Single-residue replacements in a nanobody designed against bacterial cytochrome c

The target is a bacterial cytochrome c, with the sequence: MSKHFPITLSLLACTLLLGACSDAAKDTHPQQLVSQRVAIFKKMTQTLEPLGLVARGHKDYVKPVFVEGAQALKDLSGQPWAFFTADGNYPPTRAKPEAWSQAAEFKQAQDSYLANVDKLVAVAGSADLPSISAAVNDVEKSCKSCHQQFRNER

The starting binder is a nanobody, numbered sequentially along its chain: QVQLAETGGGLVQPGGARTLSCAASESISSLLSMGWYRQAPGKPRELVAEIFKKGLTIYGDSLKGRFTISRDNAANTVNLQMNNLAPEDTALYYCNAQRYRSGRLTNYWGQGTQVTVSS

Structure prediction before any mutation:
Amino acid sequence: MSKHFPITLSLLACTLLLGACSDAAKDTHPQQLVSQRVAIFKKMTQTLEPLGLVARGHKDYVKPVFVEGAQALKDLSGQPWAFFTADGNYPPTRAKPEAWSQAAEFKQAQDSYLANVDKLVAVAGSADLPSISAAVNDVEKSCKSCHQQFRNER
Amino acid sequence: QVQLAETGGGLVQPGGARTLSCAASESISSLLSMGWYRQAPGKPRELVAEIFKKGLTIYGDSLKGRFTISRDNAANTVNLQMNNLAPEDTALYYCNAQRYRSGRLTNYWGQGTQVTVSS
């Protein structure tokens, strides 16, 4: 299930030209706010995936690799929020209008997610697999919780 | 800044294999990560694979386990082994490197190498 949008360098090739014939998949905004945050969120998911495999016992825990993955997720997790400016609610966004109209609740969901990522980083090197698995699960739950409140279903 | 040079592209028959290589102008041990992206005509650029300094690997959704990324510190290269290639893998393949410094993530890109899987 590999049908997807540009995730990593969406700005250059995925600017999809400021064309006269836009469809819902093209980001025609001059700063490409939707494309930029979508690419960052996709990278966050791809970075979390191998950590999730470790948490579920489908991949071996290797301390330096797992610590690197947790830190990579933390480094990404601060980045998408700059692209939720006041003019950032436009097609093809999947963000609900509530991300702007309920800004305090959106910030709380963001802060809860970021706190869970910090906890994951803090335990990532412990080699205590139950604690590591719990921390990964908490990150995954906060992704889902934020999505249920602030992201349109496909 | 960081210059990236891709090699290994070209024509390949369906079911075939190919290895792409990317050389960096700096030691790859100083970079946060290196990886490969691809772009087919009319489609957005997508992640193929990325390898981080300590060995974390991540892969794009579309690869079905057919691709493997590896790092050769002695050769200062990052390599992408592509197996069981299909026409859908036809794309321009870009090497990417990331540096993280002082809270900023900087991306560097190669010029790309074309892989064409003829039907």
């Amino acid at each position: 299930m590999s049908k997807h949008f540009p995730i990593t360098l969406s700005l250059l090739a995925c600017t999809l030209l400021l064309g006269a014939c836009s469809d819902a998949a093209k980001d025609t905004h001059p700063q490409q706010l939707v494309s930029q945050r979508v690419a960052i969120f996709k990278k966050m998911t791809q970075t979390l995936e191998p950590l999730g495999l470790v948490a579920r016992g489908h991949k071996d825990y290797v301390k330096p690799v797992f610590v690197e993955g947790a830190q990579a997720l933390k480094d990404l997790s601060g980045q998408p929020w700059a692209f939720f400016t006041a003019d950032g609610n436009y097609p093809p966004t999947r963000a609900k209008p509530e991300a702007w109209s309920q800004a305090a609740e959106f910030k709380q969901a963001q802060d809860s997610y970021l706190a869970n990522v910090d906890k994951l980083v803090a335990v990532a090197g412990s080699a205590d697999l139950p604690s590591i698995s719990a921390a990964v699960n908490d990150v995954e739950k906060s992704c889902k919780s934020c999505h249920q409140q602030f992201r349109n279903e496909r | 800044q960081v210059q990236l040079a891709e090699t290994g592209g070209g024509l390949v028959q369906p079911g075939g294999a190919r290895t792409l290589s990317c050389a960096a102008s700096e030691s790859i041990s100083s970079l946060l990560s290196m990886g490969w992206y691809r772009q087919a005509p009319g489609k957005p650029r997508e992640l193929v694979a990325e390898i981080f300094k300590k060995g974390l690997t991540i892969y794009g959704d579309s690869l079905k386990g057919r691709f493997t990324i590896s790092r050769d510190n002695a050769a200062n290269t990052v390599n992408l082994q592509m197996n069981n290639l299909a026409p859908e893998d036809t794309a321009l393949y870009y090497c990417n490197a990331q540096r993280y410094r002082s809270g900023r993530l900087t991306n560097y890109w190669g010029q790309g190498t074309q892989v064409t899987v003829s039907s």

Every structure here, and every gain, loss or neutral effect, is a computational estimate and not a measurement.

Trial 1 makes the replacement p.Phe52Leu in CDR2, where the binder's phenylalanine rests against target Glu68 and Ala72. The binder bearing it is predicted to underperform the running best, at this point the starting design, by a wide margin. No reliable binding pose emerges, possibly because leucine cannot cover the helical surface as a flat ring does.

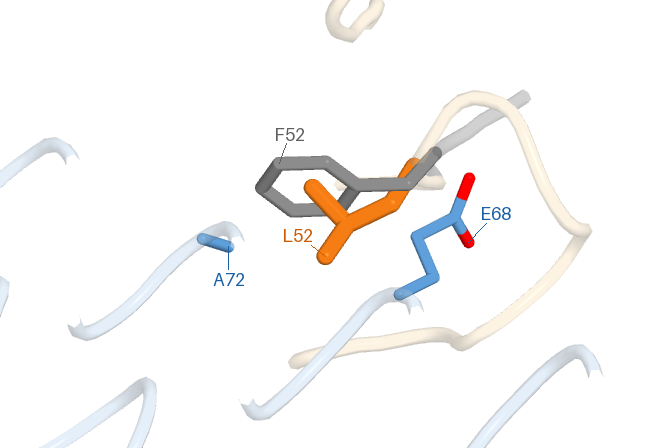
Replacement p.Phe52Leu is overlaid on the earlier pose beside target Glu68 and Ala72, with the old side chain gray, the new one orange and target residues blue, as in all close-ups. Throughout, dashed lines are the polar contacts of just the one model drawn; the text follows the consensus of the predictions, so the two can differ.

Trial 2 tests p.Tyr59Val at a CDR2 tyrosine that only grazes target Gln46. Introducing it is expected to lower binding sharply. The variant cannot be placed on the target with confidence. So slight a contact does not explain the loss, and the tyrosine may instead support the nanobody's own structure.

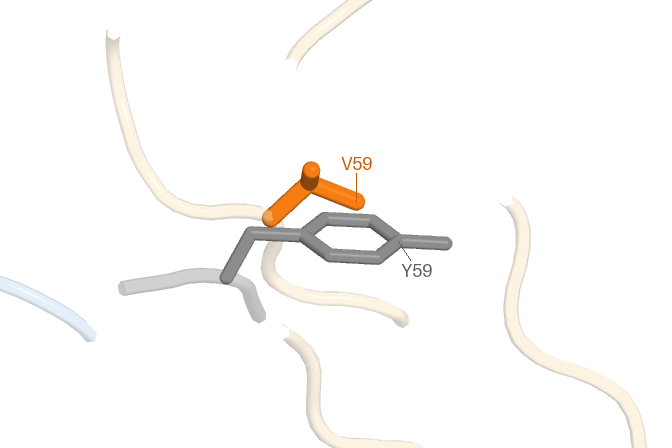
Replacement p.Tyr59Val is shown with no target residue near enough to draw.

Trial 3 applies p.Gly55Arg to a CDR2 glycine that forms a backbone hydrogen bond with target Glu68. Once it is introduced, the modelled interaction weakens greatly, and the binding mode becomes uncertain. Although arginine complements glutamate in charge, this turn may need backbone angles that suit glycine, or may lack room for a side chain.

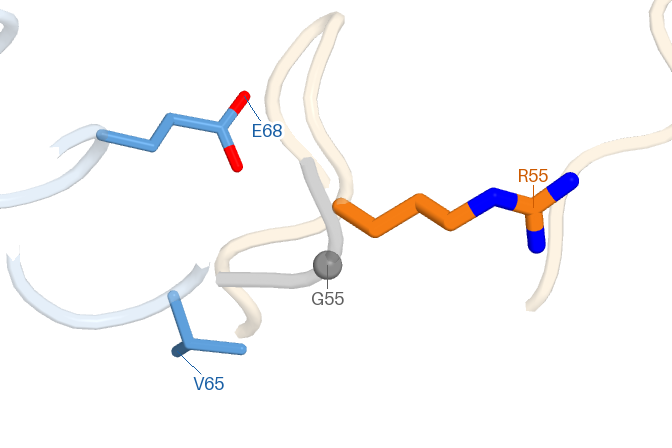
Replacement p.Gly55Arg is shown with target Val65 and Glu68.

Trial 4 places p.Phe52Ile at the ring that lies against target Glu68 and Ala72. The binder bearing it falls far short of the running best in the prediction and has no dependable pose. Isoleucine, like leucine, is hydrophobic, which suggests that hydrophobicity alone is insufficient here.

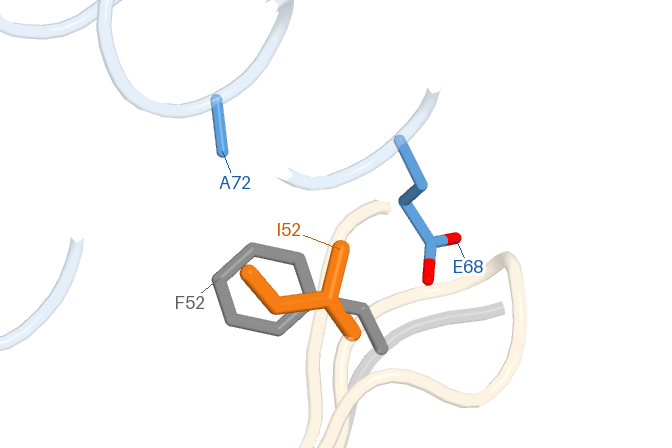
Replacement p.Phe52Ile is overlaid on the earlier pose beside target Glu68 and Ala72.

Trial 5 tests p.Phe52Val at the same contact with target Glu68 and Ala72. Introducing it lowers predicted binding severely, and the complex is again poorly defined. Valine is smaller still, and the shortcoming common to these aliphatic side chains is probably the absence of a broad aromatic face.

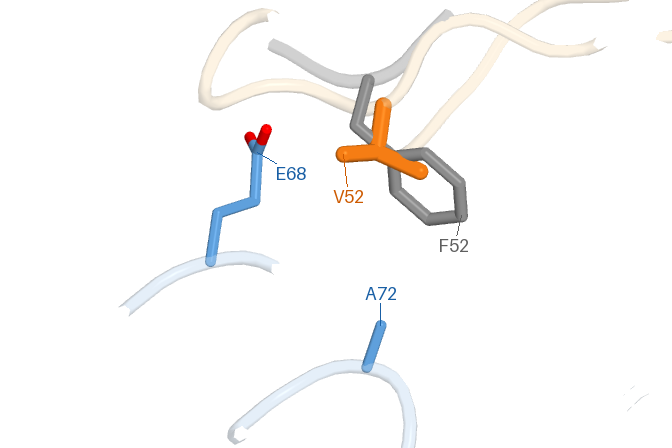
Replacement p.Phe52Val is overlaid on the earlier pose beside target Glu68 and Ala72.

Trial 6 makes p.Glu50Thr in CDR2, where the binder's glutamate forms a salt bridge with target Lys43. With it in place, the computed interaction weakens drastically and no trustworthy pose is found. Threonine is short and neutral, so it probably leaves the lysine without a charged partner on the binder.

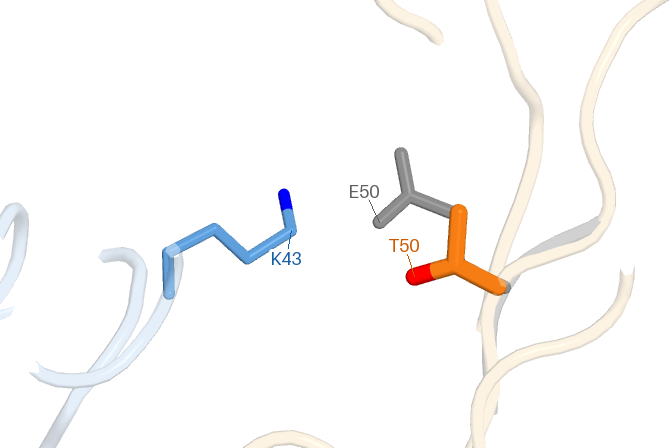
Replacement p.Glu50Thr is overlaid on the earlier pose beside target Lys43.

Trial 7 applies p.Lys53Thr to a CDR2 lysine with a backbone hydrogen bond to target Glu68. The binder bearing it is predicted to perform far below the running best, with its placement unresolved. A backbone bond could in principle survive the exchange, so the cause may be an altered loop shape or the loss of positive charge near the glutamate.

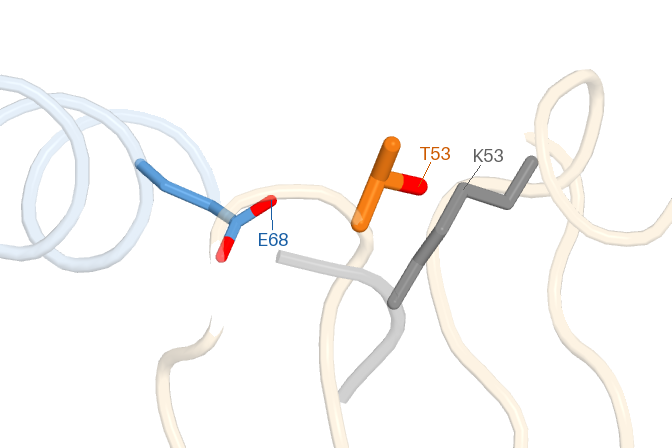
Replacement p.Lys53Thr is shown with target Glu68.

Trial 8 tests p.Lys53Tyr at the same backbone link to target Glu68. Introducing it is expected to lower binding steeply, and the model settles on no convincing pose. A small residue and a large one thus fare alike, consistent with a need for lysine's charge or flexibility, although the contacts establish neither.

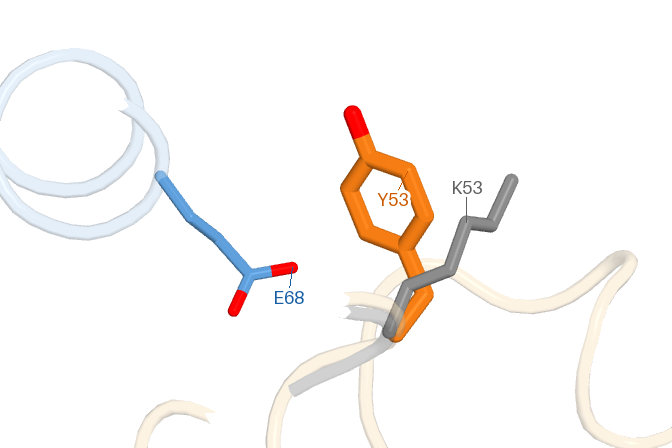
Replacement p.Lys53Tyr is overlaid on the earlier pose beside target Glu68.

Trial 9 makes p.Lys54Gly at the next CDR2 residue, which lies against target Pro64 and Glu68 and has a backbone hydrogen bond to the latter. Once it is introduced, the predicted interaction becomes much weaker and the pose unreliable. Glycine offers no side chain to pack and may also loosen the loop around Glu68.

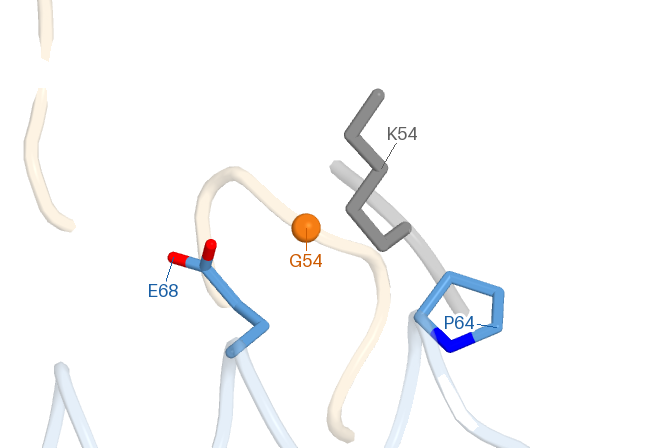
Replacement p.Lys54Gly is shown with target Pro64 and Glu68.

Trial 10 applies p.Leu105Ala to a CDR3 leucine in marginal contact with target Gln79. The binder bearing it is predicted to outperform the running best, and the replacement is carried forward. Ala105 makes no persistent contact with the target, but the pose shifts, and binder Tyr100 exchanges its packing against target Asp75 for a hydrogen bond to that residue. The benefit therefore appears indirect, with reduced bulk perhaps letting CDR3 settle more favorably.

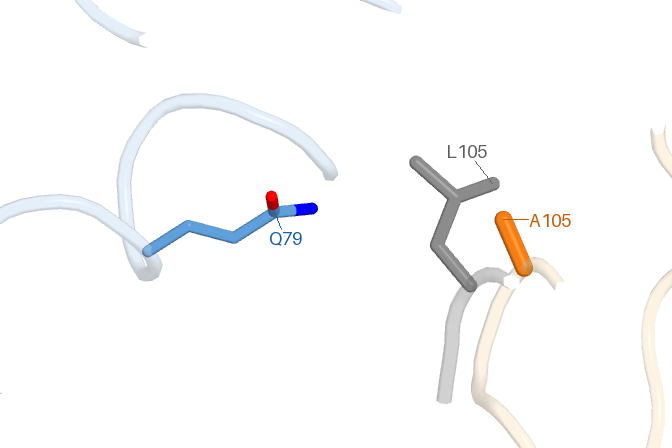
Replacement p.Leu105Ala is shown with target Gln79.

Trial 11 tests p.Tyr100Phe at the CDR3 tyrosine now hydrogen-bonded to target Asp75. Introducing it lowers computed binding by a large amount. Phe100 keeps no stable contact with the target. Since the two residues differ only by a hydroxyl, a polar group able to engage the aspartate is probably what this position requires.

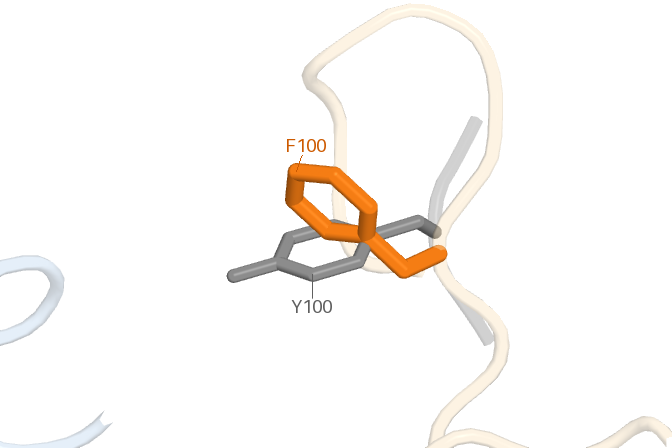
Replacement p.Tyr100Phe is shown with the earlier binder overlaid on the new pose and no target residue near enough to draw.

Trial 12 makes p.Lys54Tyr. In the running best, this lysine leans on target Glu68 and holds its backbone hydrogen bond to it. Once the tyrosine is introduced, the modelled interaction strengthens, and this variant becomes the running best. Tyr54 preserves the Glu68 contacts and also lies against target Pro64. Elsewhere, binder Tyr37 in the framework gains a hydrogen bond to target Lys43 and binder Tyr100 packs against Asp75 again, while binder Leu56 loses touch with target Gly69. Aromatic rings pair well with proline, which may steady the loop in a way that glycine cannot.

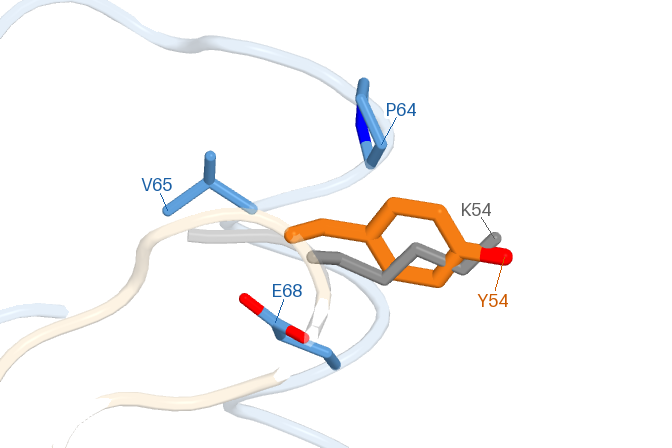
Replacement p.Lys54Tyr is shown with target Pro64, Val65 and Glu68.

Trial 13 applies p.Leu56Tyr to a CDR2 leucine that sits against target Pro50, Val65 and Glu68, with a backbone hydrogen bond to Glu68. The binder bearing it outperforms the running best in the prediction, and the replacement is retained. Tyr56 keeps those contacts, extends to target Leu51 and Gly69, and hydrogen-bonds to the backbone of target Thr47 and Leu51. Binder Leu47 in the framework also comes to rest against target Lys43. The ring probably fills a largely nonpolar groove between helices more completely, while the hydroxyl finds polar backbone partners.

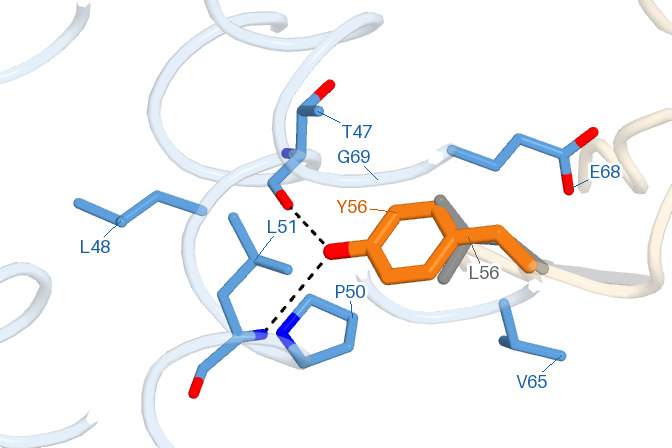
Replacement p.Leu56Tyr is shown with target Thr47, Pro50, Leu51, Val65, Glu68 and Gly69.

Trial 14 tests p.Tyr56Met at this tyrosine, which spans the groove and bonds to the backbone of target Thr47 and Leu51. Introducing it is expected to lower binding, so tyrosine stays. Met56 still meets target Pro50, Val65, Glu68 and Gly69 and keeps the backbone bond to Glu68, but all contact with Thr47 and Leu51 is lost. Binder Leu47 also parts from target Lys43, and binder Ile58 from target Pro50. Like leucine, methionine seems to suit the nonpolar surface while lacking tyrosine's reach and hydroxyl.

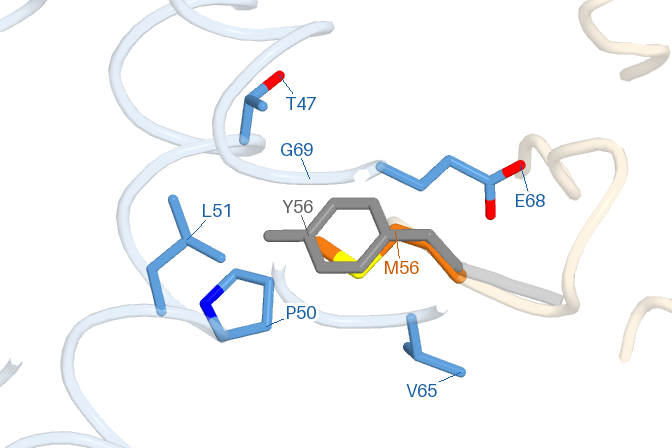
Replacement p.Tyr56Met is shown with the earlier binder overlaid on the new pose, near target Thr47, Pro50, Leu51, Val65, Glu68 and Gly69.

Trial 15 makes p.Leu32Phe at a CDR1 leucine that brushes target Glu68 and Asp75. With it in place, the predicted interaction weakens, and the replacement is not kept. Phe32 has only a faint contact with Asp75, and binder Tyr100 loses its hydrogen bond to that aspartate. The larger side chain may nudge Tyr100 out of position while adding little of its own.

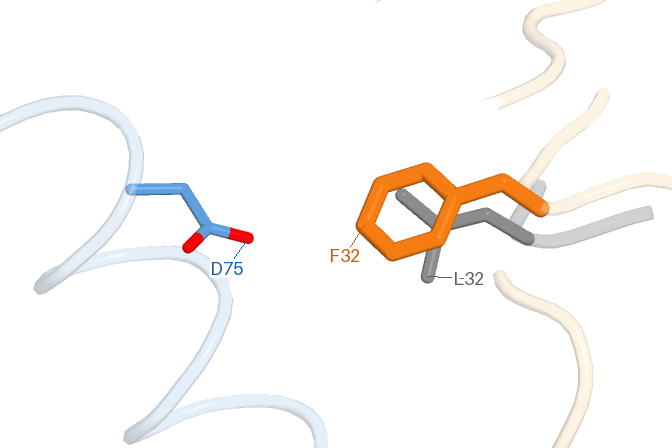
Replacement p.Leu32Phe is shown with target Asp75.

Trial 16 applies p.Tyr54Trp to the ring that lies against target Pro64 and Glu68, at a residue whose backbone bonds to Glu68. The binder bearing it is predicted to underperform the running best heavily, and no credible pose remains. Given the results for glycine, lysine and tyrosine, the site appears to reward a side chain of limited bulk, and the wider indole may not fit.

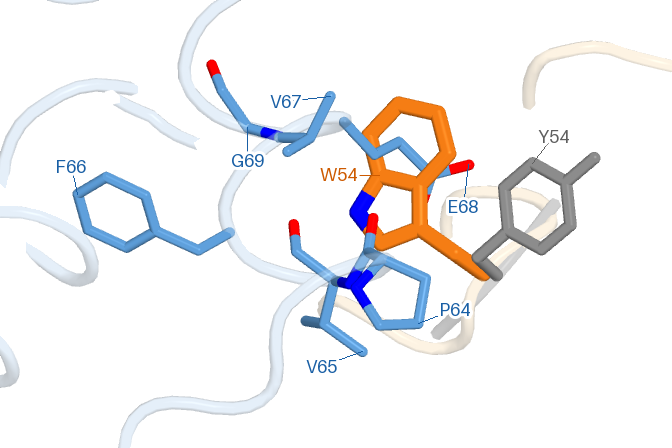
Replacement p.Tyr54Trp is overlaid on the earlier pose beside target Pro64 through Gly69.

Trial 17 repeats p.Phe52Ile in the current running best, where the phenylalanine still contacts target Glu68 and Ala72. Introducing it again lowers predicted binding sharply and leaves the pose in doubt. The contacts gained at neighboring positions apparently cannot compensate for the missing ring.

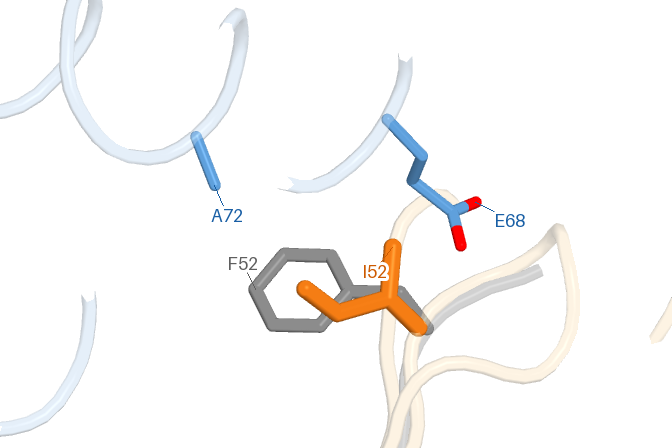
Replacement p.Phe52Ile is overlaid on the running best's pose beside target Glu68 and Ala72.

Trial 18 tests p.Tyr100Arg at the tyrosine that both packs against and hydrogen-bonds to target Asp75. Once it is introduced, the computed interaction persists essentially unaltered, and the running best keeps its tyrosine. Arg100 forms a salt bridge with Asp75. Together with the phenylalanine result, this suggests that a polar bond to the aspartate matters more than an aromatic ring.

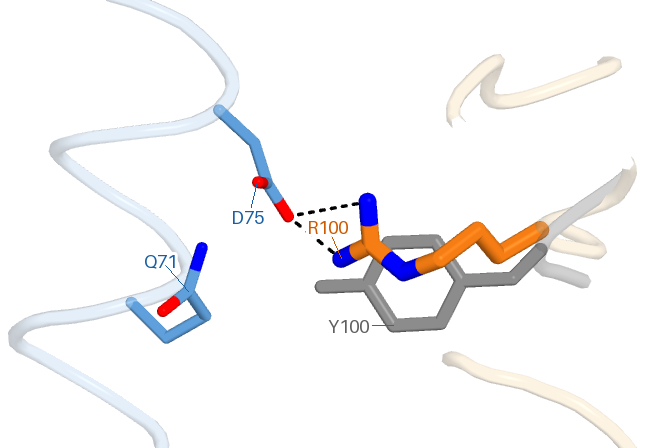
Replacement p.Tyr100Arg is shown with target Gln71 and Asp75.

The best design overall combines p.Leu105Ala, p.Lys54Tyr and p.Leu56Tyr. It is predicted to bind far better than the starting design, and its interface is modelled with confidence. Its sequence is: QVQLAETGGGLVQPGGARTLSCAASESISSLLSMGWYRQAPGKPRELVAEIFKYGYTIYGDSLKGRFTISRDNAANTVNLQMNNLAPEDTALYYCNAQRYRSGRATNYWGQGTQVTVSS

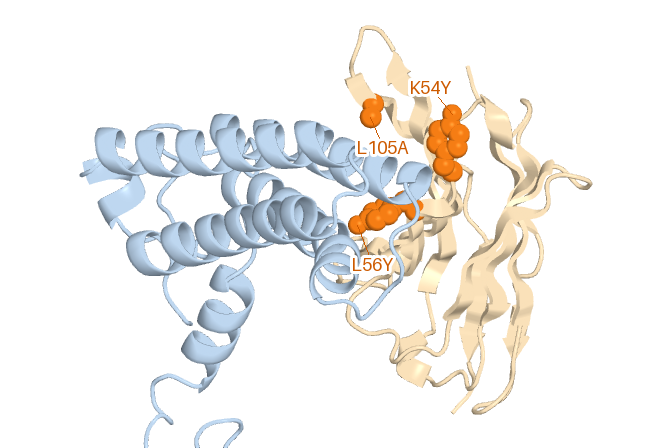
The final complex is shown with the target pale blue, the binder pale orange and the side chains that differ from the start as orange spheres.

On this helical face of the target, the predictions favor a binder that leads with CDR2. The backbone of binder residues 53 to 56 hydrogen-bonds to target Glu68, and that loop is best served by lysine at 53 and glycine at 55. Around it, the favored side chains are phenylalanine at 52 against target Glu68 and Ala72, tyrosine at 54 against target Pro64, and tyrosine at 56, which occupies the groove by target Pro50, Leu51, Val65 and Gly69 and bonds to the target's backbone.

The predictions also favor polar partners for the charges on either side: binder Glu50 for target Lys43, and tyrosine or arginine at binder position 100 for target Asp75. Alanine is preferred to leucine at binder position 105. Binder Tyr37, Leu47, Ile58 and Asp61 add contacts around target Lys43, Gln46 and Pro50, although no trial varies them.

The predictions argue against aliphatic side chains at binder positions 52 and 56, glycine or tryptophan at 54, threonine or tyrosine at 53, arginine at 55, and removal of the polar group at 100 or the charge at 50. They also disfavor phenylalanine at 32 and valine at 59, showing that residues with little direct contact are not necessarily free to change.